A methionine in a loop of the target lies against both the framework and the CDR3 of the starting nanobody. That target is CusF, a protein of the Cu(I)/Ag(I) efflux system, from Pseudomonadaceae.

Target sequence: MNLAHFALATVLLLPTAQAAETATTPAVNQQPTVQTASVTGTVQKLMPEKNRIVIAHGPVPALGWPAMTMGFKATPAQIASLAPGDRIAFEFRSTGMRSTILRIEKR

Starting nanobody: QLQLVESGGGLVQAGGSMRLSCAASGTISNYLVGWHRQAPGKQRELVAKINPGGSTYDDSVKGRFTISRDNTKNTVYLQMNSLKVEDTAVYYCAAIDAEDDDRMYWGQGTQVTVSS

The predicted pose of the binder on its target:
Amino acid sequence: MNLAHFALATVLLLPTAQAAETATTPAVNQQPTVQTASVTGTVQKLMPEKNRIVIAHGPVPALGWPAMTMGFKATPAQIASLAPGDRIAFEFRSTGMRSTILRIEKR
Amino acid sequence: QLQLVESGGGLVQAGGSMRLSCAASGTISNYLVGWHRQAPGKQRELVAKINPGGSTYDDSVKGRFTISRDNTKNTVYLQMNSLKVEDTAVYYCAAIDAEDDDRMYWGQGTQVTVSS
């Protein structure tokens, strides 16, 4: 009697932001639940070489996030349109640990 | 380079409690730290996350699990109460700089097995 062991479908999608692999783990490219939300904030720092904007943003109740300062992935065009101190409203998507700006509007 | 080592896993009966530790090789006060788990045949999922500004939890563990951080020991904990068989998984901690998510650091994982 053979119970076929299955289909270990370890299929992989790399996330858009690349995690450097620092140890052998059994699961790479797992895709967690993605959530979207909108919030306002103030640009703290631009990091064009890393495609990132550091934003001090208000609370995000839909995700249970408090107000905090964190980095968001952004396109070069989005970064080029901003300066530190700019007030913005933006929509983003998040995997929980990493977040990417979908739309951004200077106020 | 930040290194993370999980500990505290093992076998526990349903309804029991267990505390996991994630010891970091350096300062983690400005990091997002998340506990993830992966059950056999399932995708790895974020269970709890602690930021400098607070904590968030997956709905499946709210009220049962608590994430906390001791910055003087560079350690993040996951207190797991009222454990269920469905909580059986390998638990991994991950850390990412809150301002620069270029690299995510992962531990090797610790097994938690909840028997009925």

Numbering runs sequentially along each chain, and residues belong to the nanobody unless marked as the target's. The methionine, target M97, is surrounded by H36, K49, I96 and M104. Nearby, the acidic CDR3 stretch from E99 to D102 meets target K45, K50, R52 and R98.

All structures here are predicted, and all changes in binding are computed from them rather than measured. Each round makes one or more replacements in the parent sequence, the best design so far, and is compared with it.

What happens when E99D shortens an acid in CDR3?

Predicted affinity decreases. E99 forms a salt bridge with target K45 and rests against target V54. The variant cannot be placed reliably, but aspartate keeps the charge while losing a methylene, so reach probably matters here. E99 stays.

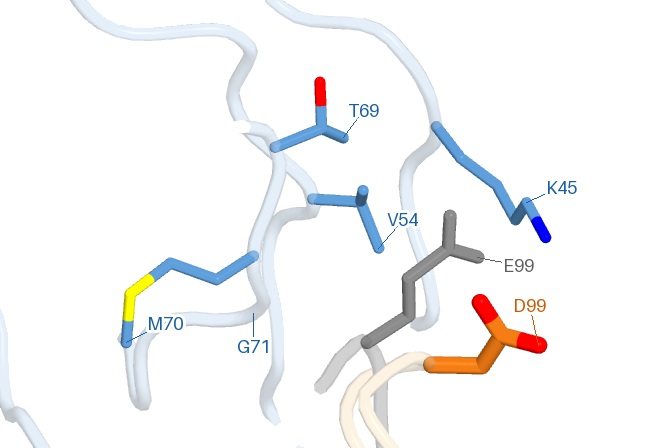
E99D overlaid on the parent's pose, with the old side chain gray, the new one orange, and target K45, V54, T69, M70 and G71 blue. Here and below, any dashes link polar atoms that lie close in one sampled model; only those that persist from model to model count as bonds in the text.

How does the nanobody fare with G34V/A94I?

The calculation disfavors the pair. G34 in CDR1 and A94 in CDR3 only graze target M97. Larger, branched side chains might crowd that methionine, though the variant has no dependable pose to confirm it. Neither replacement is kept.

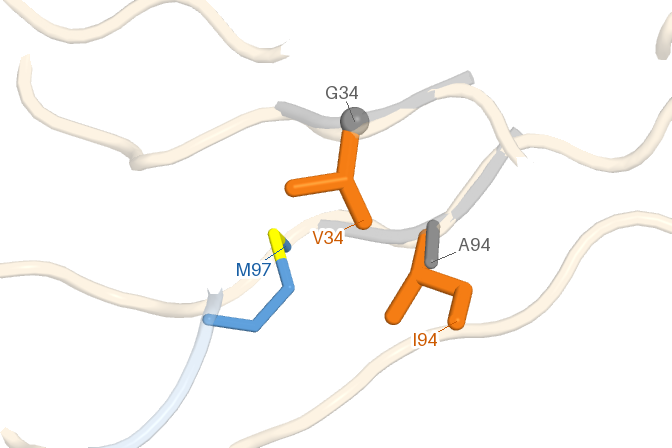
G34V/A94I overlaid on the parent's pose beside target M97.

What does G34F/I96Q do?

It is predicted to weaken binding and is dropped. I96 in CDR3 lies against target M97 and R98, while G34 brushes the methionine. The new contacts are uncertain. A bulky ring at 34 or a polar amide in place of the hydrophobic I96 could each be responsible.

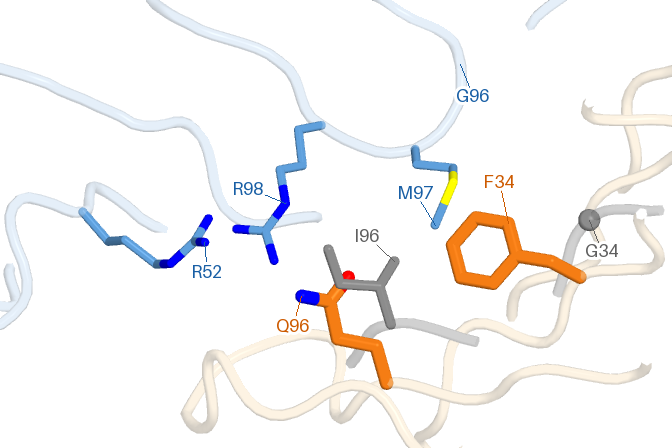
G34F/I96Q with target R52, G96, M97 and R98.

And D101E/Y105A, both in CDR3?

The modelled interaction gets weaker, so the parent sequence stands. D101 forms salt bridges with target R52 and R98, plus a backbone hydrogen bond to the latter, whereas Y105 has no consistent contact. The variant's placement is unresolved. A longer acid may fit the arginines poorly, or the tyrosine may support the loop.

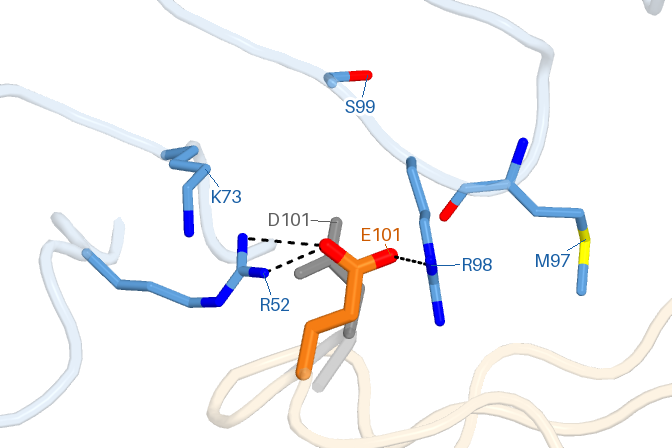
D101E with target R52, K73, M97, R98 and S99.

What follows from N51V/D102W?

The result is a predicted loss, and both are discarded. N51 in CDR2 sits against target M68, and D102 pairs with target K50. No trustworthy pose emerges for the variant. Tryptophan cannot make that salt bridge and valine lacks asparagine's polar group, so either may contribute.

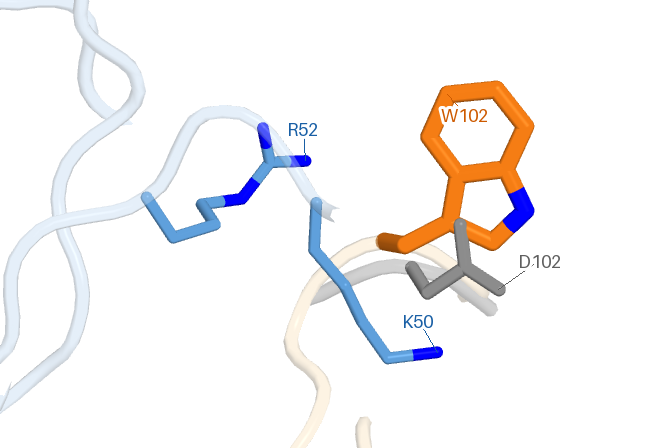
D102W with target K50 and R52.

How does L32N/E99S compare with the parent sequence?

It is disfavored by the calculation and set aside. L32 in CDR1 lightly touches target M70 and M97, and E99 pairs with target K45. The new arrangement is unclear. Serine has neither glutamate's charge nor its reach, which fits the E99D result, but L32N may share the cost.

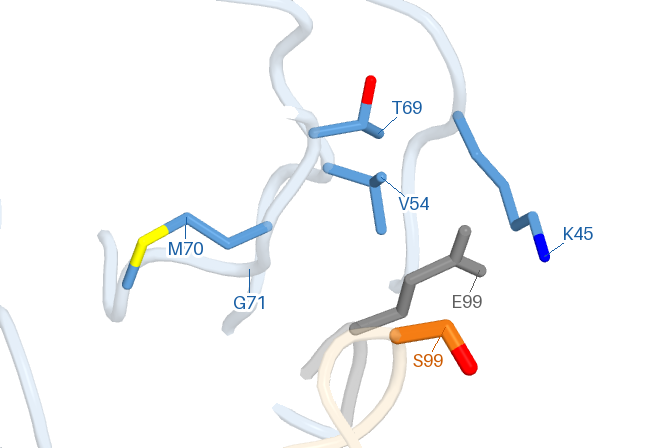
E99S overlaid on the parent's pose near target K45, V54, T69, M70 and G71.

What is the effect of A98I in CDR3?

Predicted affinity increases greatly, and this variant becomes the parent sequence. Both alanine and isoleucine make a backbone-to-backbone hydrogen bond with target G71, while elsewhere K49 trades its contact with target M97 for target W65. These contacts hardly explain so large a change. One possibility is that isoleucine, branched at its beta carbon, steadies an extended backbone beside the target strand.

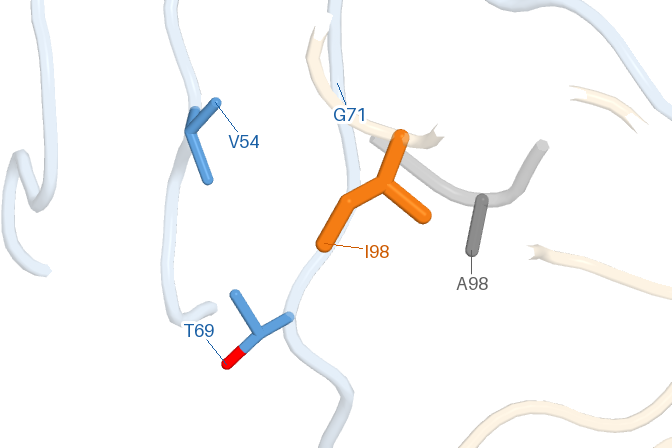
A98I with target V54, T69 and G71.

What does G34W do on this background?

The modelled interaction gets much weaker, and glycine stays. G34 just reaches target M97, and the tryptophan variant has no reliable pose. Because this replacement comes alone, it gives more direct reason to infer that there is little room at 34.

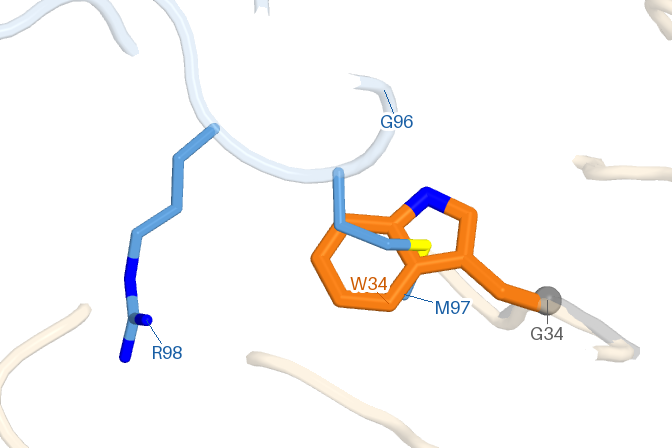
G34W overlaid on the parent's pose beside target G96, M97 and R98.

How does CDR3 respond to I96W/E99Y?

The calculation strongly disfavors the pair, which is dropped. In the parent sequence, I96 leans on target R98, and E99 pairs with target K45 while touching target M47 and V54. Where the new rings would sit is uncertain. Lost charge and added bulk are both plausible causes.

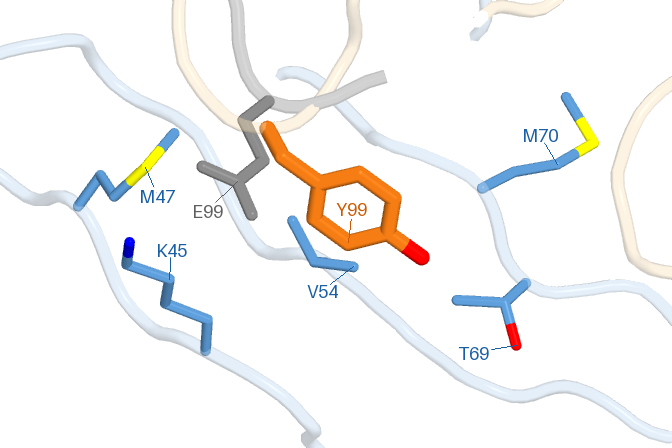
E99Y overlaid on the parent's pose near target K45, M47, V54, T69 and M70.

What about G54S in CDR2?

It brings a large predicted loss, so G54 remains. Glycine skims target P66 and M68, and serine similarly skims target A67 and M68, which leaves the loss unexplained. The loop may need a backbone shape that glycine adopts more easily than other residues.

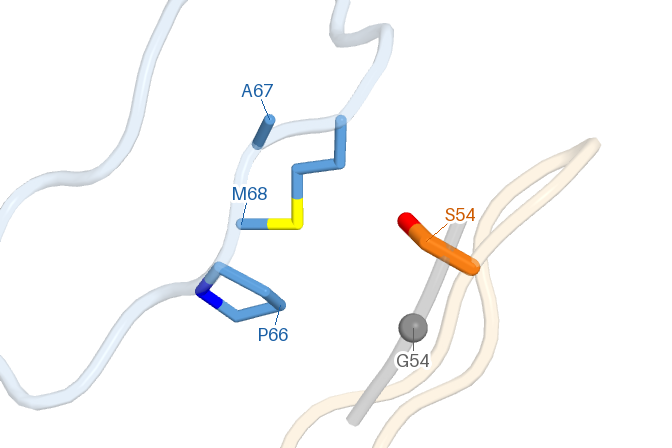
G54S with target P66, A67 and M68.

Where does G54W/D100T lead?

Predicted affinity decreases, and neither is retained. W54 spreads over target G64, W65, P66 and M68, while T100 touches target M47 in place of D100's salt bridge with target K50. The nanobody shifts, and D101 loses its salt bridge with target R52 and its backbone hydrogen bond to target R98. The new CDR2 contacts apparently do not offset these losses or the removal of glycine.

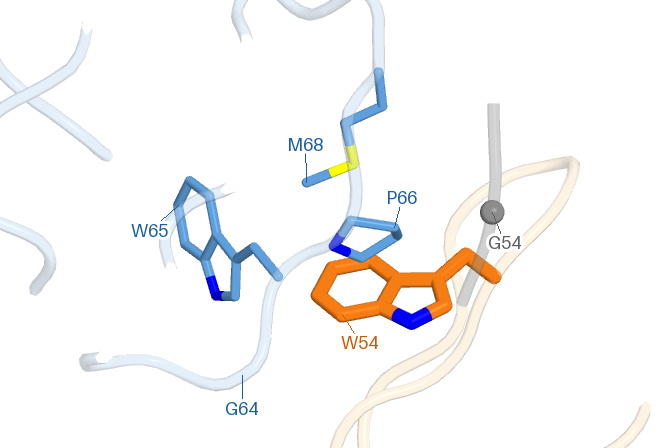
G54W with target G64, W65, P66 and M68.

What comes of moving a side-chain branch with I98L?

It is predicted to weaken binding. Leucine contacts target M70, but the backbone hydrogen bond with target G71 disappears. The two residues are alike in size and hydrophobicity, so shape is the likely difference, consistent with beta branching holding the backbone in position. I98 stays.

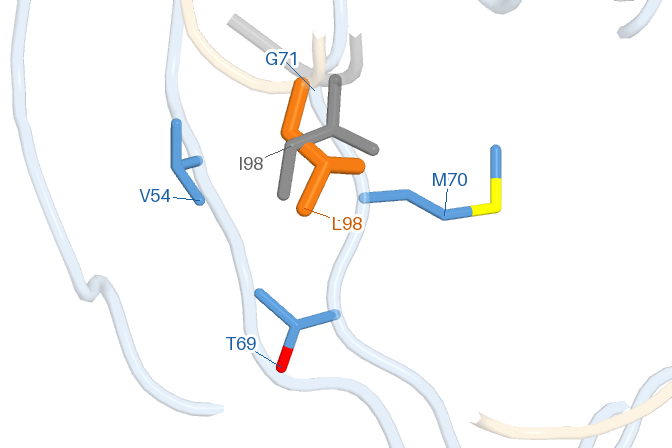
I98L with target V54, T69, M70 and G71.

What does the same exchange do nearby, as I96L?

Predicted affinity is essentially unchanged. Leucine preserves the contact with target R98 and adds target M97, while D102 loses a salt bridge it has with target R52 in the parent sequence. Position 96 seems to accept either aliphatic shape, and I96 is kept.

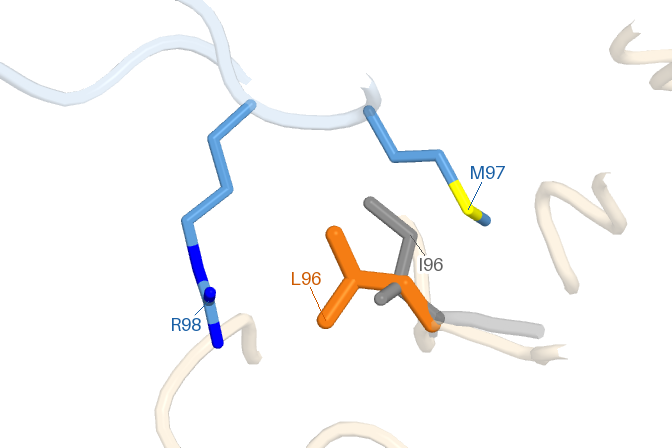
I96L with target M97 and R98.

How does P52S/T56Y in CDR2 turn out?

The pair is favored by the calculation and joins the parent sequence. Neither proline nor serine at 52 holds a consistent contact. T56 touches target W65, and Y56 covers target G64 too, as K49 loses touch with that tryptophan. A broad ring plausibly suits this loop, but P52S could also help by freeing the backbone.

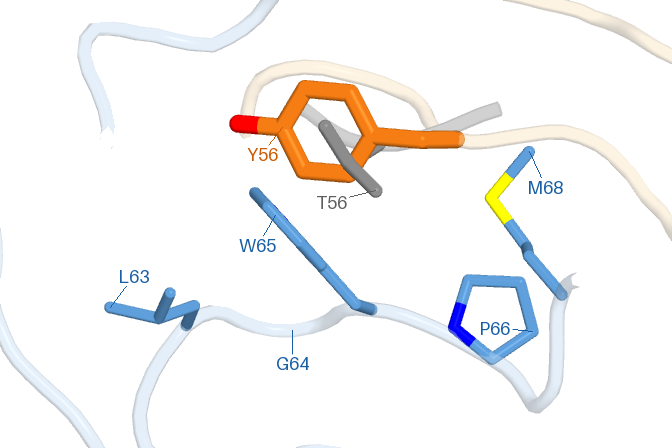
T56Y with target L63, G64, W65, P66 and M68.

What happens with D101Q/M104V?

Predicted affinity decreases sharply, and the pair is rejected. D101 has a salt bridge with target R52 and a backbone hydrogen bond to target R98, but neutral Q101 merely brushes the former. M104 lies against target M97 and R98, but the shorter V104 only grazes that arginine. Lost charge and lost packing may both count.

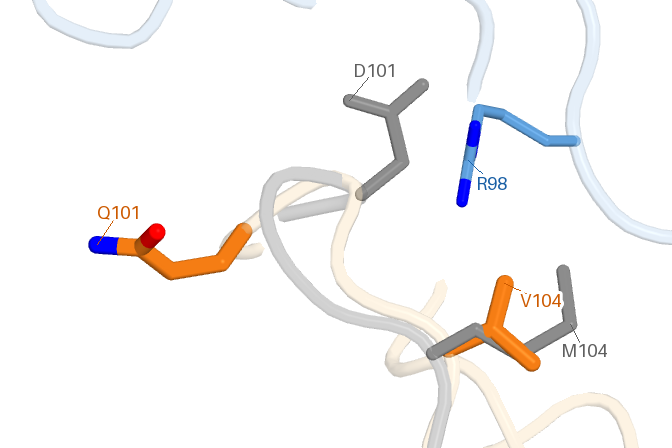
D101Q/M104V beside target R98, with the parent overlaid on the new pose.

What does G34V do by itself?

The modelled interaction gets weaker, so glycine is retained. Valine makes fuller contact with target M97, and A94 and I96 now touch it as well, but L32 and L46 lose it. Even a modest side chain at 34 seems to disturb the fit around the methionine, despite making a contact of its own.

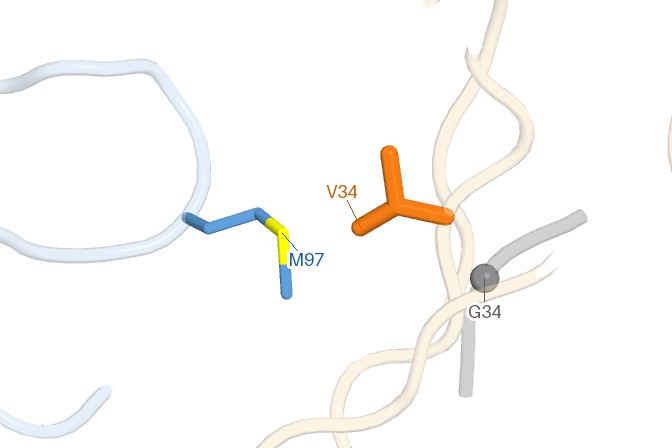
G34V with target M97.

How is V33M/N51L judged?

It is predicted to weaken binding greatly and is not carried forward. Position 33 in CDR1 has only glancing contact with target M97 either way. In the parent sequence, N51 hydrogen-bonds to the backbone of target T69, whereas leucine can only rest against that residue. D100 also loses its salt bridge with target K50. These polar losses are a likely cause, though V33M may contribute.

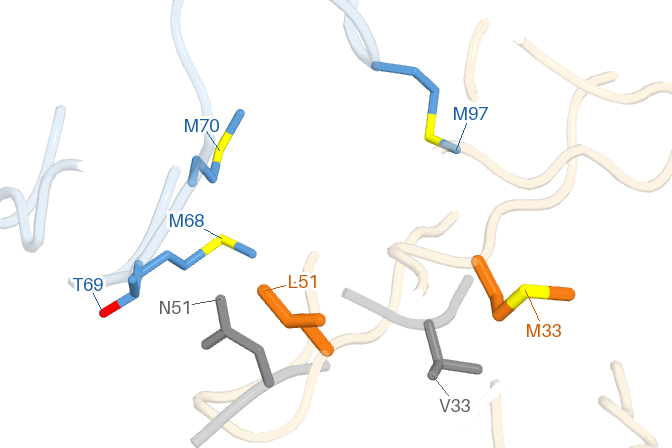
V33M/N51L with target M68, T69, M70 and M97.

What is the outcome of Y56T/M104L?

The calculation disfavors it, so Y56 and M104 remain. Threonine keeps the contact with target W65 but exchanges target G64 for target P66, and K49 returns to the tryptophan. Leucine at 104 still meets target M97 but gives up methionine's contact with target R98. Losing the broad ring, the longer side chain or both could account for the result.

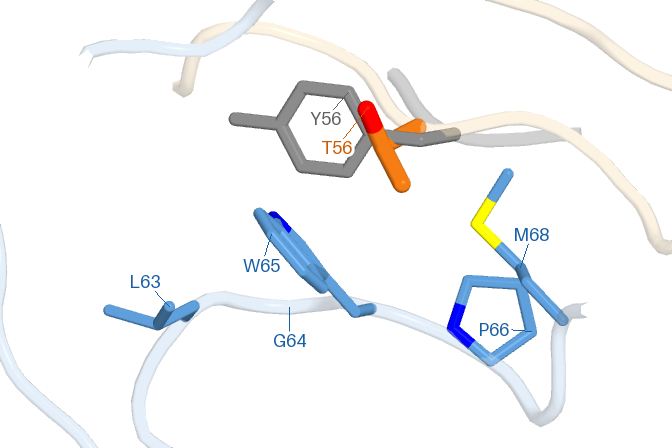
Y56T with target L63, G64, W65, P66 and M68.

What results from N51S/S55A in CDR2?

There is a predicted gain, and both enter the parent sequence. Serine at 51 preserves the hydrogen bond to the backbone of target T69. S55 brushes target P66, and A55 brushes target M68 as well. Elsewhere, K49 gains target W65 and M68, I98 gains target V54, and I96 loses target R98. Smaller side chains may let the loop settle closer, but their separate effects are unknown.

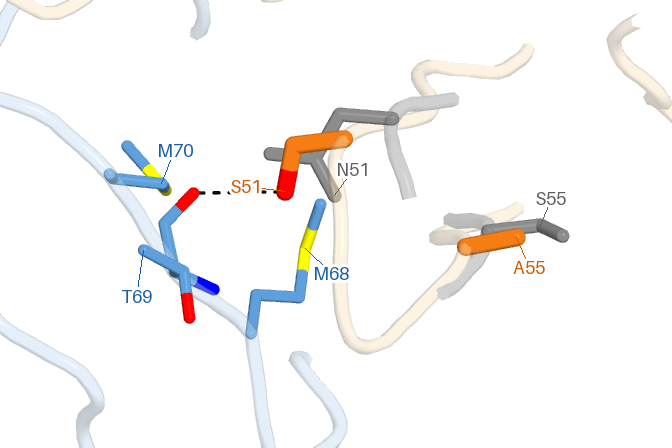
N51S/S55A with target M68, T69 and M70.

Which design ranks best overall?

It is the starting nanobody with N51S/P52S/S55A/T56Y/A98I. Its predicted binding is far stronger than that of the start, and its interface is modelled with confidence.

Final nanobody: QLQLVESGGGLVQAGGSMRLSCAASGTISNYLVGWHRQAPGKQRELVAKISSGGAYYDDSVKGRFTISRDNTKNTVYLQMNSLKVEDTAVYYCAAIDIEDDDRMYWGQGTQVTVSS

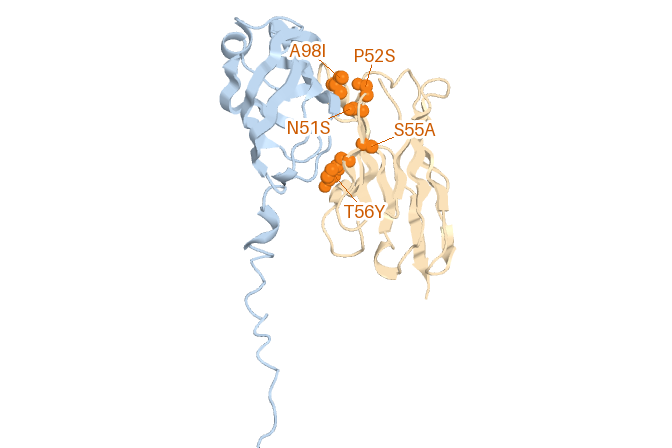
The whole final complex, with the target pale blue, the nanobody pale orange, and the side chains that differ from the start as orange spheres.

What does this target want from a binder?

The predictions favor a mostly hydrophobic surround for target M97, supplied by L32, H36, L46, I96 and M104, with glycine leaving room at 34. Valine and tryptophan at 34 are each disfavored on their own. Leucine serves about as well as isoleucine at 96, but 98 is more selective: isoleucine ranks above leucine and far above alanine, and in the final design it lies against target V54.

The target's basic patch is best matched, in the calculation, by an acidic CDR3. E99 pairs with target K45, D101 and D102 pair with target R52, and D100 rests against target K50. Glutamate's length appears to matter at 99. The case for the three aspartates is less direct, because each is replaced only alongside another residue.

In CDR2, the favored design has a small hydrogen-bonding side chain at 51 facing the backbone of target T69, with the S52 backbone bonding there too. It has glycine at 54, alanine at 55, and an aromatic ring at 56 against target G64 and W65, while K49 touches target W65 and M68 and hydrogen-bonds to the backbone of target G96. The predictions argue against replacing either glycine, at 34 or 54, and, less directly, against a hydrophobic residue at 51 or the removal of the CDR3 acids.